# A nanobody against a RelE/ParE family toxin, one mutant at a time

Our target was a bacterial type II toxin-antitoxin system RelE/ParE family toxin: MAYKLAIPEHTEHQIDKCISYIVNTLRNPSAASAVLDDIEHAYDLLEETAESFAFCKDPYLQSKGYRKLTLEKHDYVFIYRVDGETVYLAGFFHMLENYRTKL

Our starting binder was this nanobody: QVQLVESGGGLVQPGGSLRLSCVASGFTSEIFNNSTFGWFRQAPGKEREGLSLIGNANSRFTSYSDSVKGRFTISRDNAKNTVYLQMNSLKPEDTAVYYCVAVVNRGGDVYEYWGQGTQVTVSS

Here is the predicted structure of the unmutated complex.
Amino acid sequence: MAYKLAIPEHTEHQIDKCISYIVNTLRNPSAASAVLDDIEHAYDLLEETAESFAFCKDPYLQSKGYRKLTLEKHDYVFIYRVDGETVYLAGFFHMLENYRTKL
Amino acid sequence: QVQLVESGGGLVQPGGSLRLSCVASGFTSEIFNNSTFGWFRQAPGKEREGLSLIGNANSRFTSYSDSVKGRFTISRDNAKNTVYLQMNSLKPEDTAVYYCVAVVNRGGDVYEYWGQGTQVTVSS
């Protein structure tokens, strides 16, 4: 375990909104559980090898050191950066979002 | 046989509190601990509404709908194979049958189990 995750309140809120939409609007607890499992797997990957994933292609985000991790089974991404031994999870988004404007 | 049994419903005055229990009967500890749980409710003449979800035993994740956030708290007791919904500041709009759901992943297949429901009535 090479890294410690720092998950700020706004990122927790983004995840909560995603899961709440699936449970409450789509009424699909199985799909919500599957996304949550994929998120937990992403946490494991970041704790082990956060610097293995590519920087964001957007020049502004890249200049700030932001990287992107796409979930393995779902169309969501974490945008994050590494500060020493800490992984700062800057945001959680659907792949099709214009998340540059939300960071 | 595997089933979810809700209890703790009843009649309560507005502003009151209730704690619902959902016992996961027939679950092994391993299956219970690896399962995600949630609470739904259905009022007469309305669509079933998702209220809350709690991740597996190793997760810190909980989720709430806007209609109950701040008033309801989901929790789990893994030693008792039981999930709870603490309901505070109850309103007449909370009157419904409350259902527990378990999402169980076994060998790549996903199973949903639903309880039979417990009635909550908020009325003076």
């Amino acid at each position: 375990m090479a890294y410690k995750l720092a998950i700020p309140e706004h990122t927790e809120h983004q995840i909560d909104k995603c899961i709440s939409y699936i449970v409450n609007t789509l009424r699909n607890p199985s799909a919500a559980s599957a996304v949550l499992d994929d998120i937990e797997h992403a946490y494991d990957l970041l704790e082990e090898t956060a610097e293995s994933f590519a920087f964001c292609k957007d020049p502004y985000l890249q200049s700030k050191g932001y990287r992107k991790l796409t979930l393995e089974k779902h169309d969501y991404v974490f945008i994050y950066r590494v500060d020493g031994e800490t992984v700062y999870l800057a945001g959680f988004f659907h792949m099709l979002e214009n998340y540059r404007t939300k960071l | 046989q595997v089933q979810l049994v809700e209890s703790g419903g009843g009649l309560v005055q507005p502003g009151g509190s209730l704690r619902l229990s959902c016992v996961a009967s027939g679950f092994t500890s391993e299956i219970f601990n690896n399962s995600t749980f949630g609470w739904f409710r259905q009022a007469p003449g309305k669509e079933r509404e998702g209220l809350s979800l709690i991740g597996n035993a190793n997760s810190r994740f909980t989720s709430y709908s806007d209609s109950v956030k701040g008033r309801f708290t989901i929790s789990r007791d893994n030693a008792k194979n039981t999930v709870y919904l603490q309901m505070n500041s109850l309103k007449p709009e909370d009157t419904a049958v409350y259902y527990c759901v378990a999402v169980v992943n076994r060998g790549g297949d996903v199973y949903e189990y639903w309880g039979q429901g417990t009635q909550v009535t908020v009325s003076s």

The site was mostly helical. At one end lay the target's Pro29, Ser30 and Ser33, beside Arg27 in a loop. Next came a hydrophobic patch including Ile15, Ile19 and Leu36, and then an acidic stretch of Asp37, Glu40, Asp44 and Glu47.

Every structure and outcome here was computed, not measured. Numbering ran sequentially along each chain, with no antibody scheme. Each mutant was made from, and compared with, the best design so far, which I'll call the reference.

## CDR3 and the target's Pro29

We began with Val103Leu and Glu112Phe in the binder's CDR3. Val103 had rested against target Pro29, Ser30 and Ser33, while Glu112 had touched Pro29 and hydrogen-bonded to Ser30. Benchmarked against the reference, this mutant ranked far lower for predicted binding. It could not be placed reliably on the target, so I could only suspect crowding or lost hydrogen bonds.

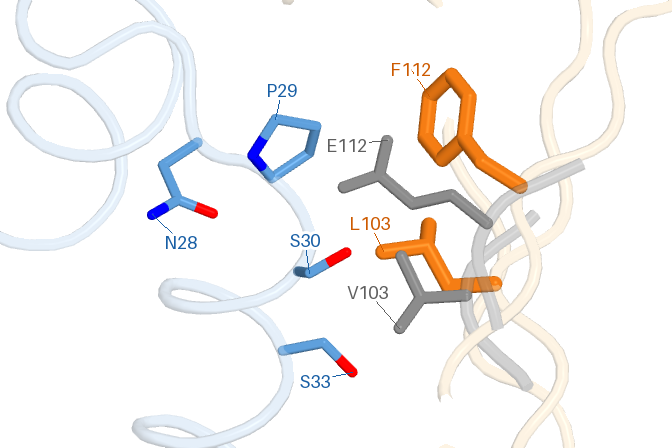
Val103Leu and Glu112Phe, with old side chains in gray, new ones in orange, and target Pro29, Ser30 and Ser33 in blue. Here and below, any dashes link polar atoms that lie close in one sampled model; the description keeps to bonds found in a majority of the models.

Next came Ser59Arg in CDR2 with Glu112Arg, replacing hydrogen-bond partners of target Glu40 and Ser30, respectively. Swapping these in was predicted to leave a much weaker binder. Again no trustworthy complex emerged, leaving no contacts to explain the result.

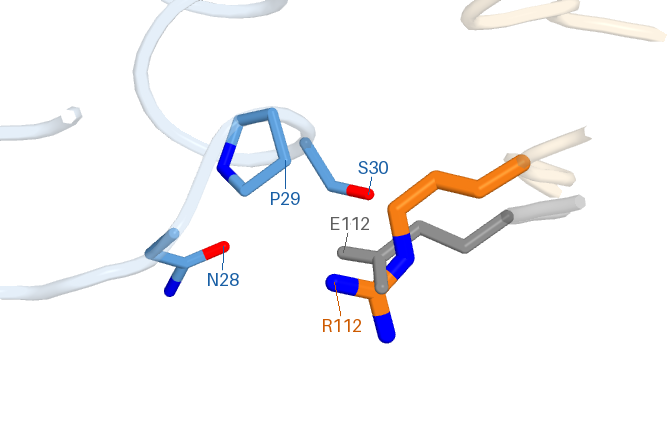
Glu112Arg beside target Asn28, Pro29 and Ser30.

## CDR2 and the acidic stretch

Asn56Arg and Phe61Ile both fell in CDR2. Asn56 had grazed target Asp37, and Phe61 had lain against target Ile15, Asp16, Ile19 and Leu36. Predicted affinity went up, and this mutant became the reference.

Arg56 formed a salt bridge with target Asp37, and Ile61 faced target Leu36, Ile39, Glu40 and Tyr43. Next door, the binder's Arg60 gained salt bridges to target Glu40 and Asp44. The loop probably fitted the acidic stretch better, though neither mutation could take sole credit.

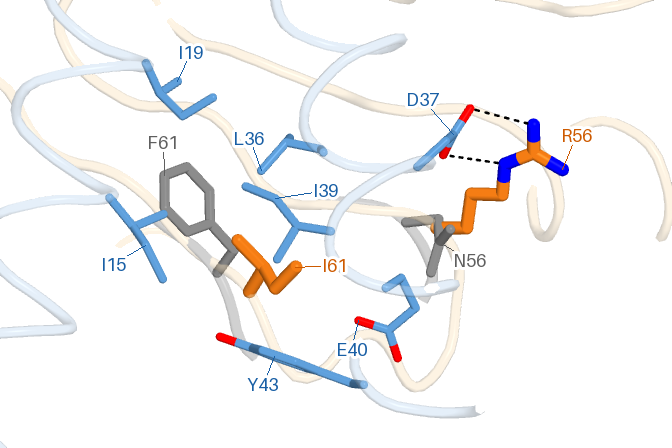
Phe61Ile and Asn56Arg among target Ile15, Leu36, Asp37, Glu40 and Tyr43.

What about Arg56Asn with Ile61Tyr? These replaced the partner of target Asp37 and the side chain lying against target Ile39 and Tyr43. At a glance, the pair seemed to hurt predicted binding. Asn56 hardly reached Asp37, Tyr61 turned toward target Ile15 and Asp16, and binder Arg60 lost two salt bridges. The loop had apparently slipped back toward its earlier arrangement.

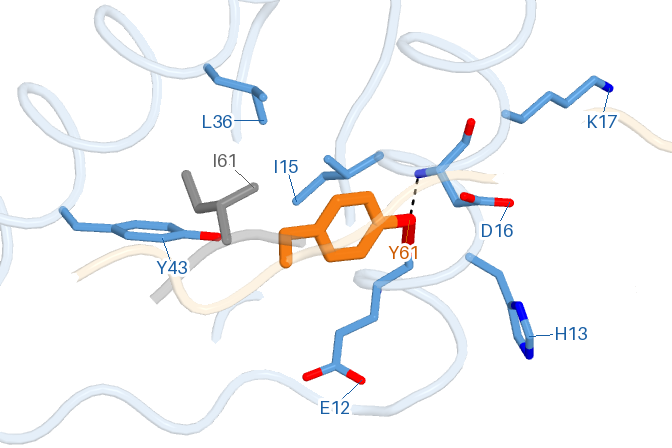
Ile61Tyr with target Ile15, Asp16, Leu36 and Tyr43.

Then came Ser59Ala and Arg60Ser. Ser59 had only brushed target Glu40, whereas Arg60 had paired with target Glu40, Asp44 and Glu47 and leaned on Tyr43. Against the reference, the mutant ranked about equally for predicted binding and was not kept. Ala59 settled against Glu40, Ser60 scarcely reached it, and binder Asn105 gained a hydrogen bond to target Asp37. Perhaps the new contacts compensated, or those salt bridges were worth less than they looked.

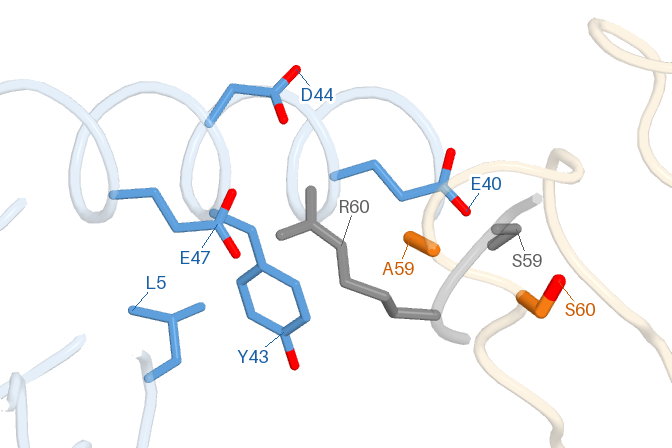
Arg60Ser and Ser59Ala facing target Glu40, Tyr43, Asp44 and Glu47.

Another mutant combined Thr36Leu in CDR1, Arg60Ser, and Asn105Arg in CDR3. Thr36 had hydrogen-bonded to target Ser33, Arg60 had held the acidic stretch, and Asn105 had skimmed target Asp37. With all three swapped in, the expected result was a far weaker binder.

Arg105 made a salt bridge with Asp37, but Ser60 had no lasting contact. The new leucine touched target Ser33 and Leu36 without the hydrogen bond, and packing loosened elsewhere. Since Arg60Ser had been tolerated in other company, the leucine was a plausible but unproven culprit.

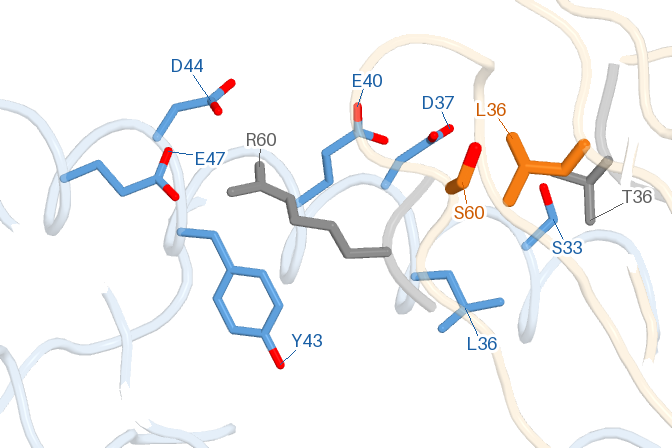
Arg60Ser and Thr36Leu along target Ser33, Leu36, Glu40 and Asp44.

Now consider Arg60Trp, Val103Tyr and Glu112Lys. Arg60 had engaged the acidic stretch, and the other two had met target Pro29 and Ser30. Predicted affinity dropped sharply. Tyr103 kept the valine's partners, but Trp60 found no stable contact, Lys112 lost the hydrogen bond to Ser30, and binder Val101 left Pro29. Disturbing both ends of the site may have been too much.

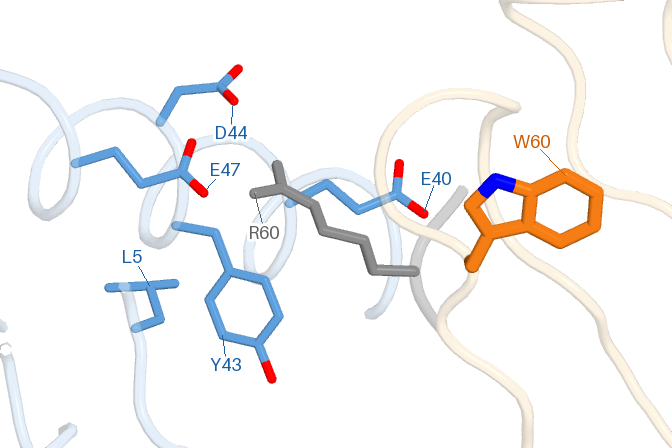
Arg60Trp near target Glu40, Tyr43, Asp44 and Glu47.

Ser59Lys and Ile61Tyr replaced a light touch on target Glu40 and the packing against target Leu36, Ile39, Glu40 and Tyr43. On a quick look, modelled binding seemed to suffer. Lys59 paired with target Asp44, but Tyr61 moved to the hydrophobic patch, and binder Arg60 again lost salt bridges. The ring probably drew the loop into a less favorable position.

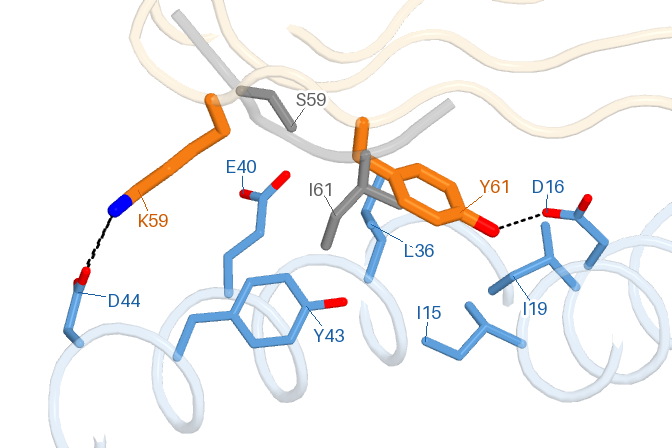
Ile61Tyr and Ser59Lys with target Ile15, Ile19, Leu36, Glu40 and Asp44.

## Around the target's Ser33 and Leu36

Next were Ile31Thr, Thr36Ser and Val103Ile. Ile31, in CDR1, had made no consistent contact, Thr36 had bonded to target Ser33, and Val103 had covered target Pro29, Ser30 and Ser33. Benchmarked against the reference, this mutant ranked higher for predicted binding, and all three mutations were carried forward.

Thr31 stayed off the target, Ser36 kept the hydrogen bond, and Ile103 kept the same partners. Binder Glu112 regained a bond to the backbone of target Ser30, while some other contacts lapsed. Isoleucine may have filled the space better, but the contacts did not clearly explain the gain.

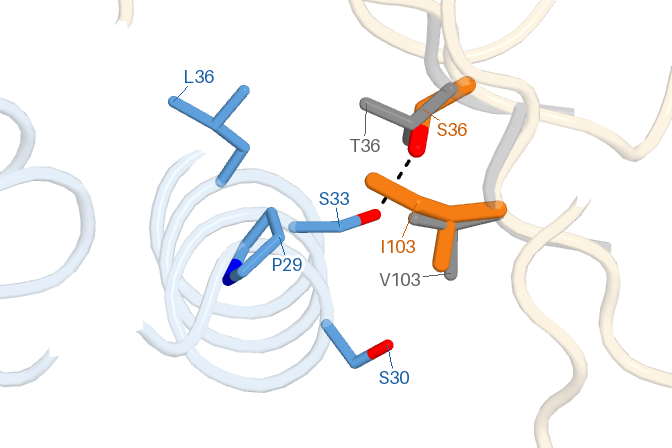
Val103Ile and Thr36Ser against target Pro29, Ser30, Ser33 and Leu36.

Ile61Phe and Ile103Val restored two starting residues. The isoleucines had touched target Ile39, Glu40 and Tyr43, and the surface around target Pro29, respectively. The swap was predicted to give a weaker binder. Val103 held the same contacts, while Phe61 returned to the hydrophobic patch and binder Arg60 let go of target Glu40. That again suggested a cost for a ring at binder position 61.

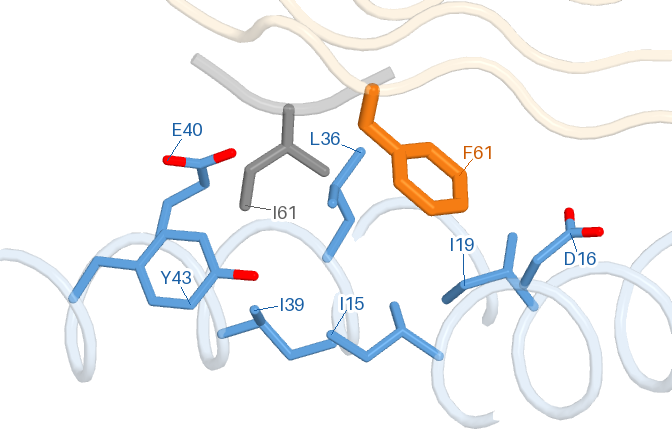
Ile61Phe among target Ile15, Ile19, Leu36, Ile39 and Tyr43.

Then we had Ser36Asp with Leu53Asp in CDR2. Ser36 had bonded to target Ser33, and Leu53 had nestled against target Ala32 and Leu36. Predicted affinity went down. Asp36 kept the hydrogen bond but sat near target Asp37, and Asp53 lost Ala32. Repulsion between like charges and the cost of putting a charge against a hydrophobic surface were both plausible reasons.

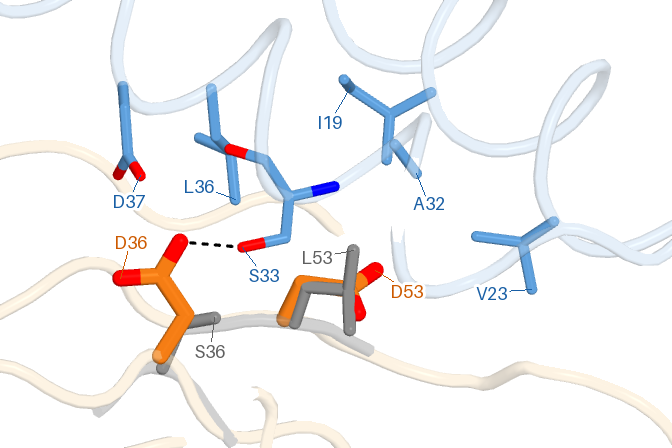
Leu53Asp and Ser36Asp near target Ala32, Ser33, Leu36 and Asp37.

Leu53Ile and Ile103His changed the side chain on target Ala32 and Leu36, and the one over target Pro29, Ser30 and Ser33. In brief, they seemed to hurt computed binding. His103 kept its neighbors, but Ile53 lost Ala32, and binder Glu112 lost its bond to the Ser30 backbone. Leucine's shape may have mattered, or the polar ring may have fitted less well.

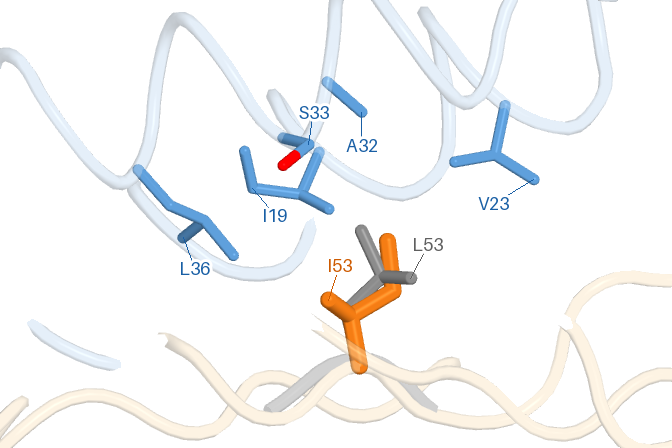
Leu53Ile beside target Ile19, Val23, Ala32 and Leu36.

Asn33Arg in CDR1 and Asn105Tyr in CDR3 replaced two binder residues without persistent target contacts. Set against the reference, the mutant ranked about the same for predicted binding, so the reference stayed. Arg33 remained unengaged, while Tyr105 hydrogen-bonded to target Ser33 and Asp37. Such bonds replace bonds to water, which might explain the lack of gain.

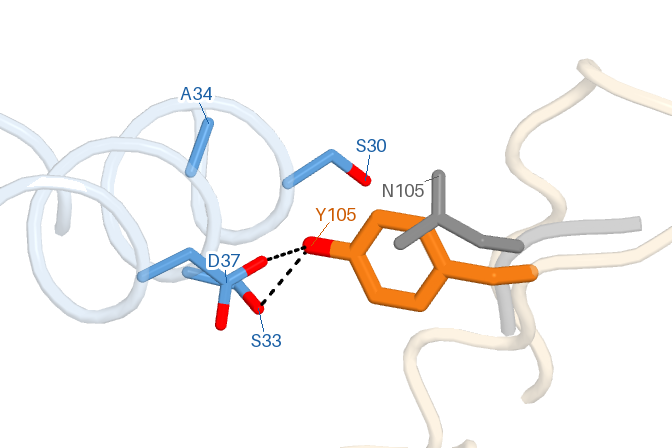
Asn105Tyr with target Ser30, Ser33, Ala34 and Asp37.

## CDR2 and the target's Glu40

Back in CDR2 came Asn58Gly and Ile61Phe. Asn58 had just grazed target Glu40, and Ile61 had sat against target Ile39, Glu40 and Tyr43. Swapping in this pair was expected to leave a much weaker binder. Gly58 made no regular contact, Phe61 packed only against target Leu36, and binder Arg60 lost a backbone hydrogen bond with Glu40. Glycine's flexibility may have compounded a poorly suited ring.

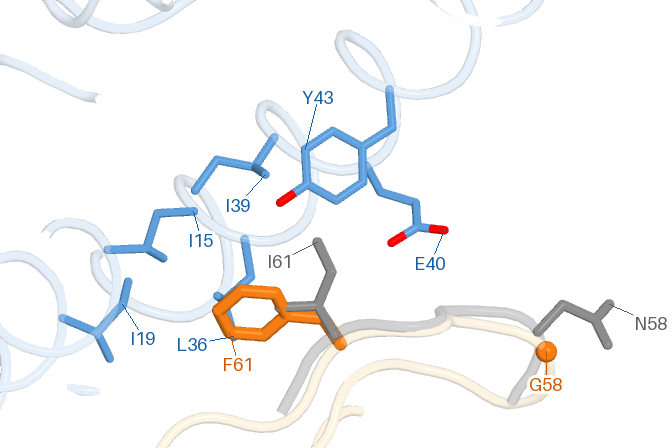
Ile61Phe and Asn58Gly near target Leu36, Ile39, Glu40 and Tyr43.

And Ser59Asp with Ile61Thr? In this reference, Ser59 had hydrogen-bonded to target Glu40, which Ile61 had touched along with target Ile39 and Tyr43. Predicted affinity rose, and the mutant became the reference.

Asp59 had no steady partner, but Thr61 touched target Leu36 and Glu40 and hydrogen-bonded to the latter. Binder Lys69 also gained a salt bridge to target Glu12. Threonine, with a methyl and a hydroxyl, plausibly suited this border between hydrophobic and acidic surfaces, although it was never tested alone.

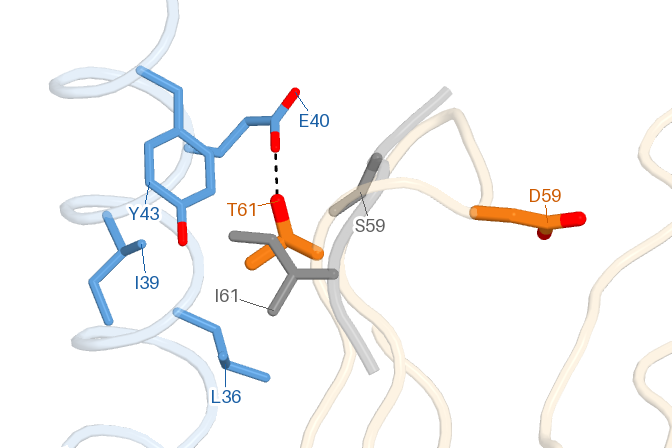
Ile61Thr and Ser59Asp facing target Leu36, Ile39, Glu40 and Tyr43.

Asn58Gly and Ile103Val altered a faint contact with target Glu40 and the packing over target Pro29, Ser30 and Ser33. On a quick pass, they seemed to weaken predicted binding. Gly58 was out of contact, Val103 lost Pro29, and binder Arg56 no longer packed against target Asp37. A looser loop and a shorter side chain could each have contributed.

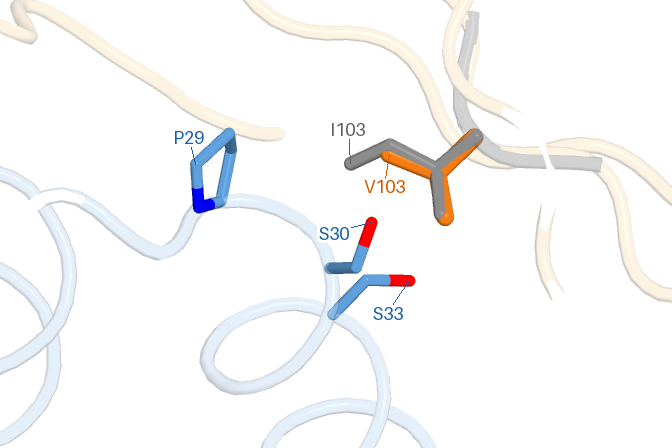
Ile103Val over target Pro29, Ser30 and Ser33.

## The whole interface

The best design overall carried Ile31Thr, Thr36Ser, Asn56Arg, Ser59Asp, Phe61Thr and Val103Ile. It ranked far above the start for predicted binding, with a confidently modelled interface.

Its sequence was: QVQLVESGGGLVQPGGSLRLSCVASGFTSETFNNSSFGWFRQAPGKEREGLSLIGRANDRTTSYSDSVKGRFTISRDNAKNTVYLQMNSLKPEDTAVYYCVAIVNRGGDVYEYWGQGTQVTVSS

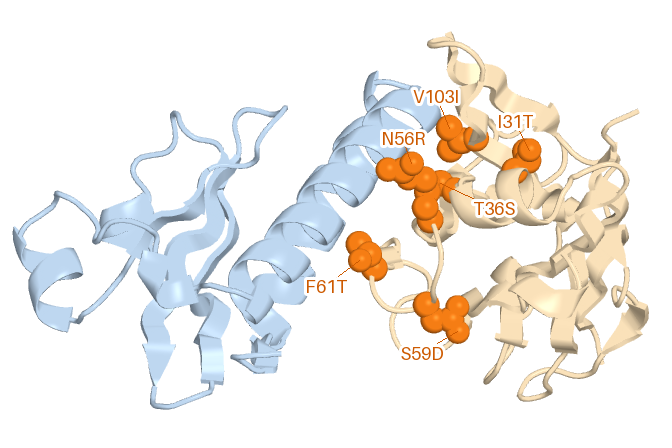
The final complex, with the target in pale blue, the binder in pale orange, and side chains that differ from the start as orange spheres.

So what did this target want? Mutations always came in groups, so each preference was an inference. Around target Pro29, Ser30 and Ser33, the predictions favored a binder with isoleucine at 103, a hydrogen-bonding glutamate at 112 and a small hydroxyl side chain at 36. They favored leucine at 53 for the hydrophobic patch, arginine at 56 for target Asp37, and a compact branched residue, threonine or isoleucine, at 61.

Binder Arg60 spanned the acidic stretch, though it was replaceable in one setting. The binder's unchanged framework contributed too, with Phe40 against target Val23 and Pro29, Glu47 paired with target Arg27, and Lys69 with target Glu12 and Asp16.

The predictions disfavored binders with rings at 61 or 103, replacements for Glu112, glycine at 58, leucine or aspartate at 36, and aspartate or isoleucine at 53. Above all, they favored side chains that fitted their surroundings, since an extra salt bridge or hydrogen bond did not guarantee a better design.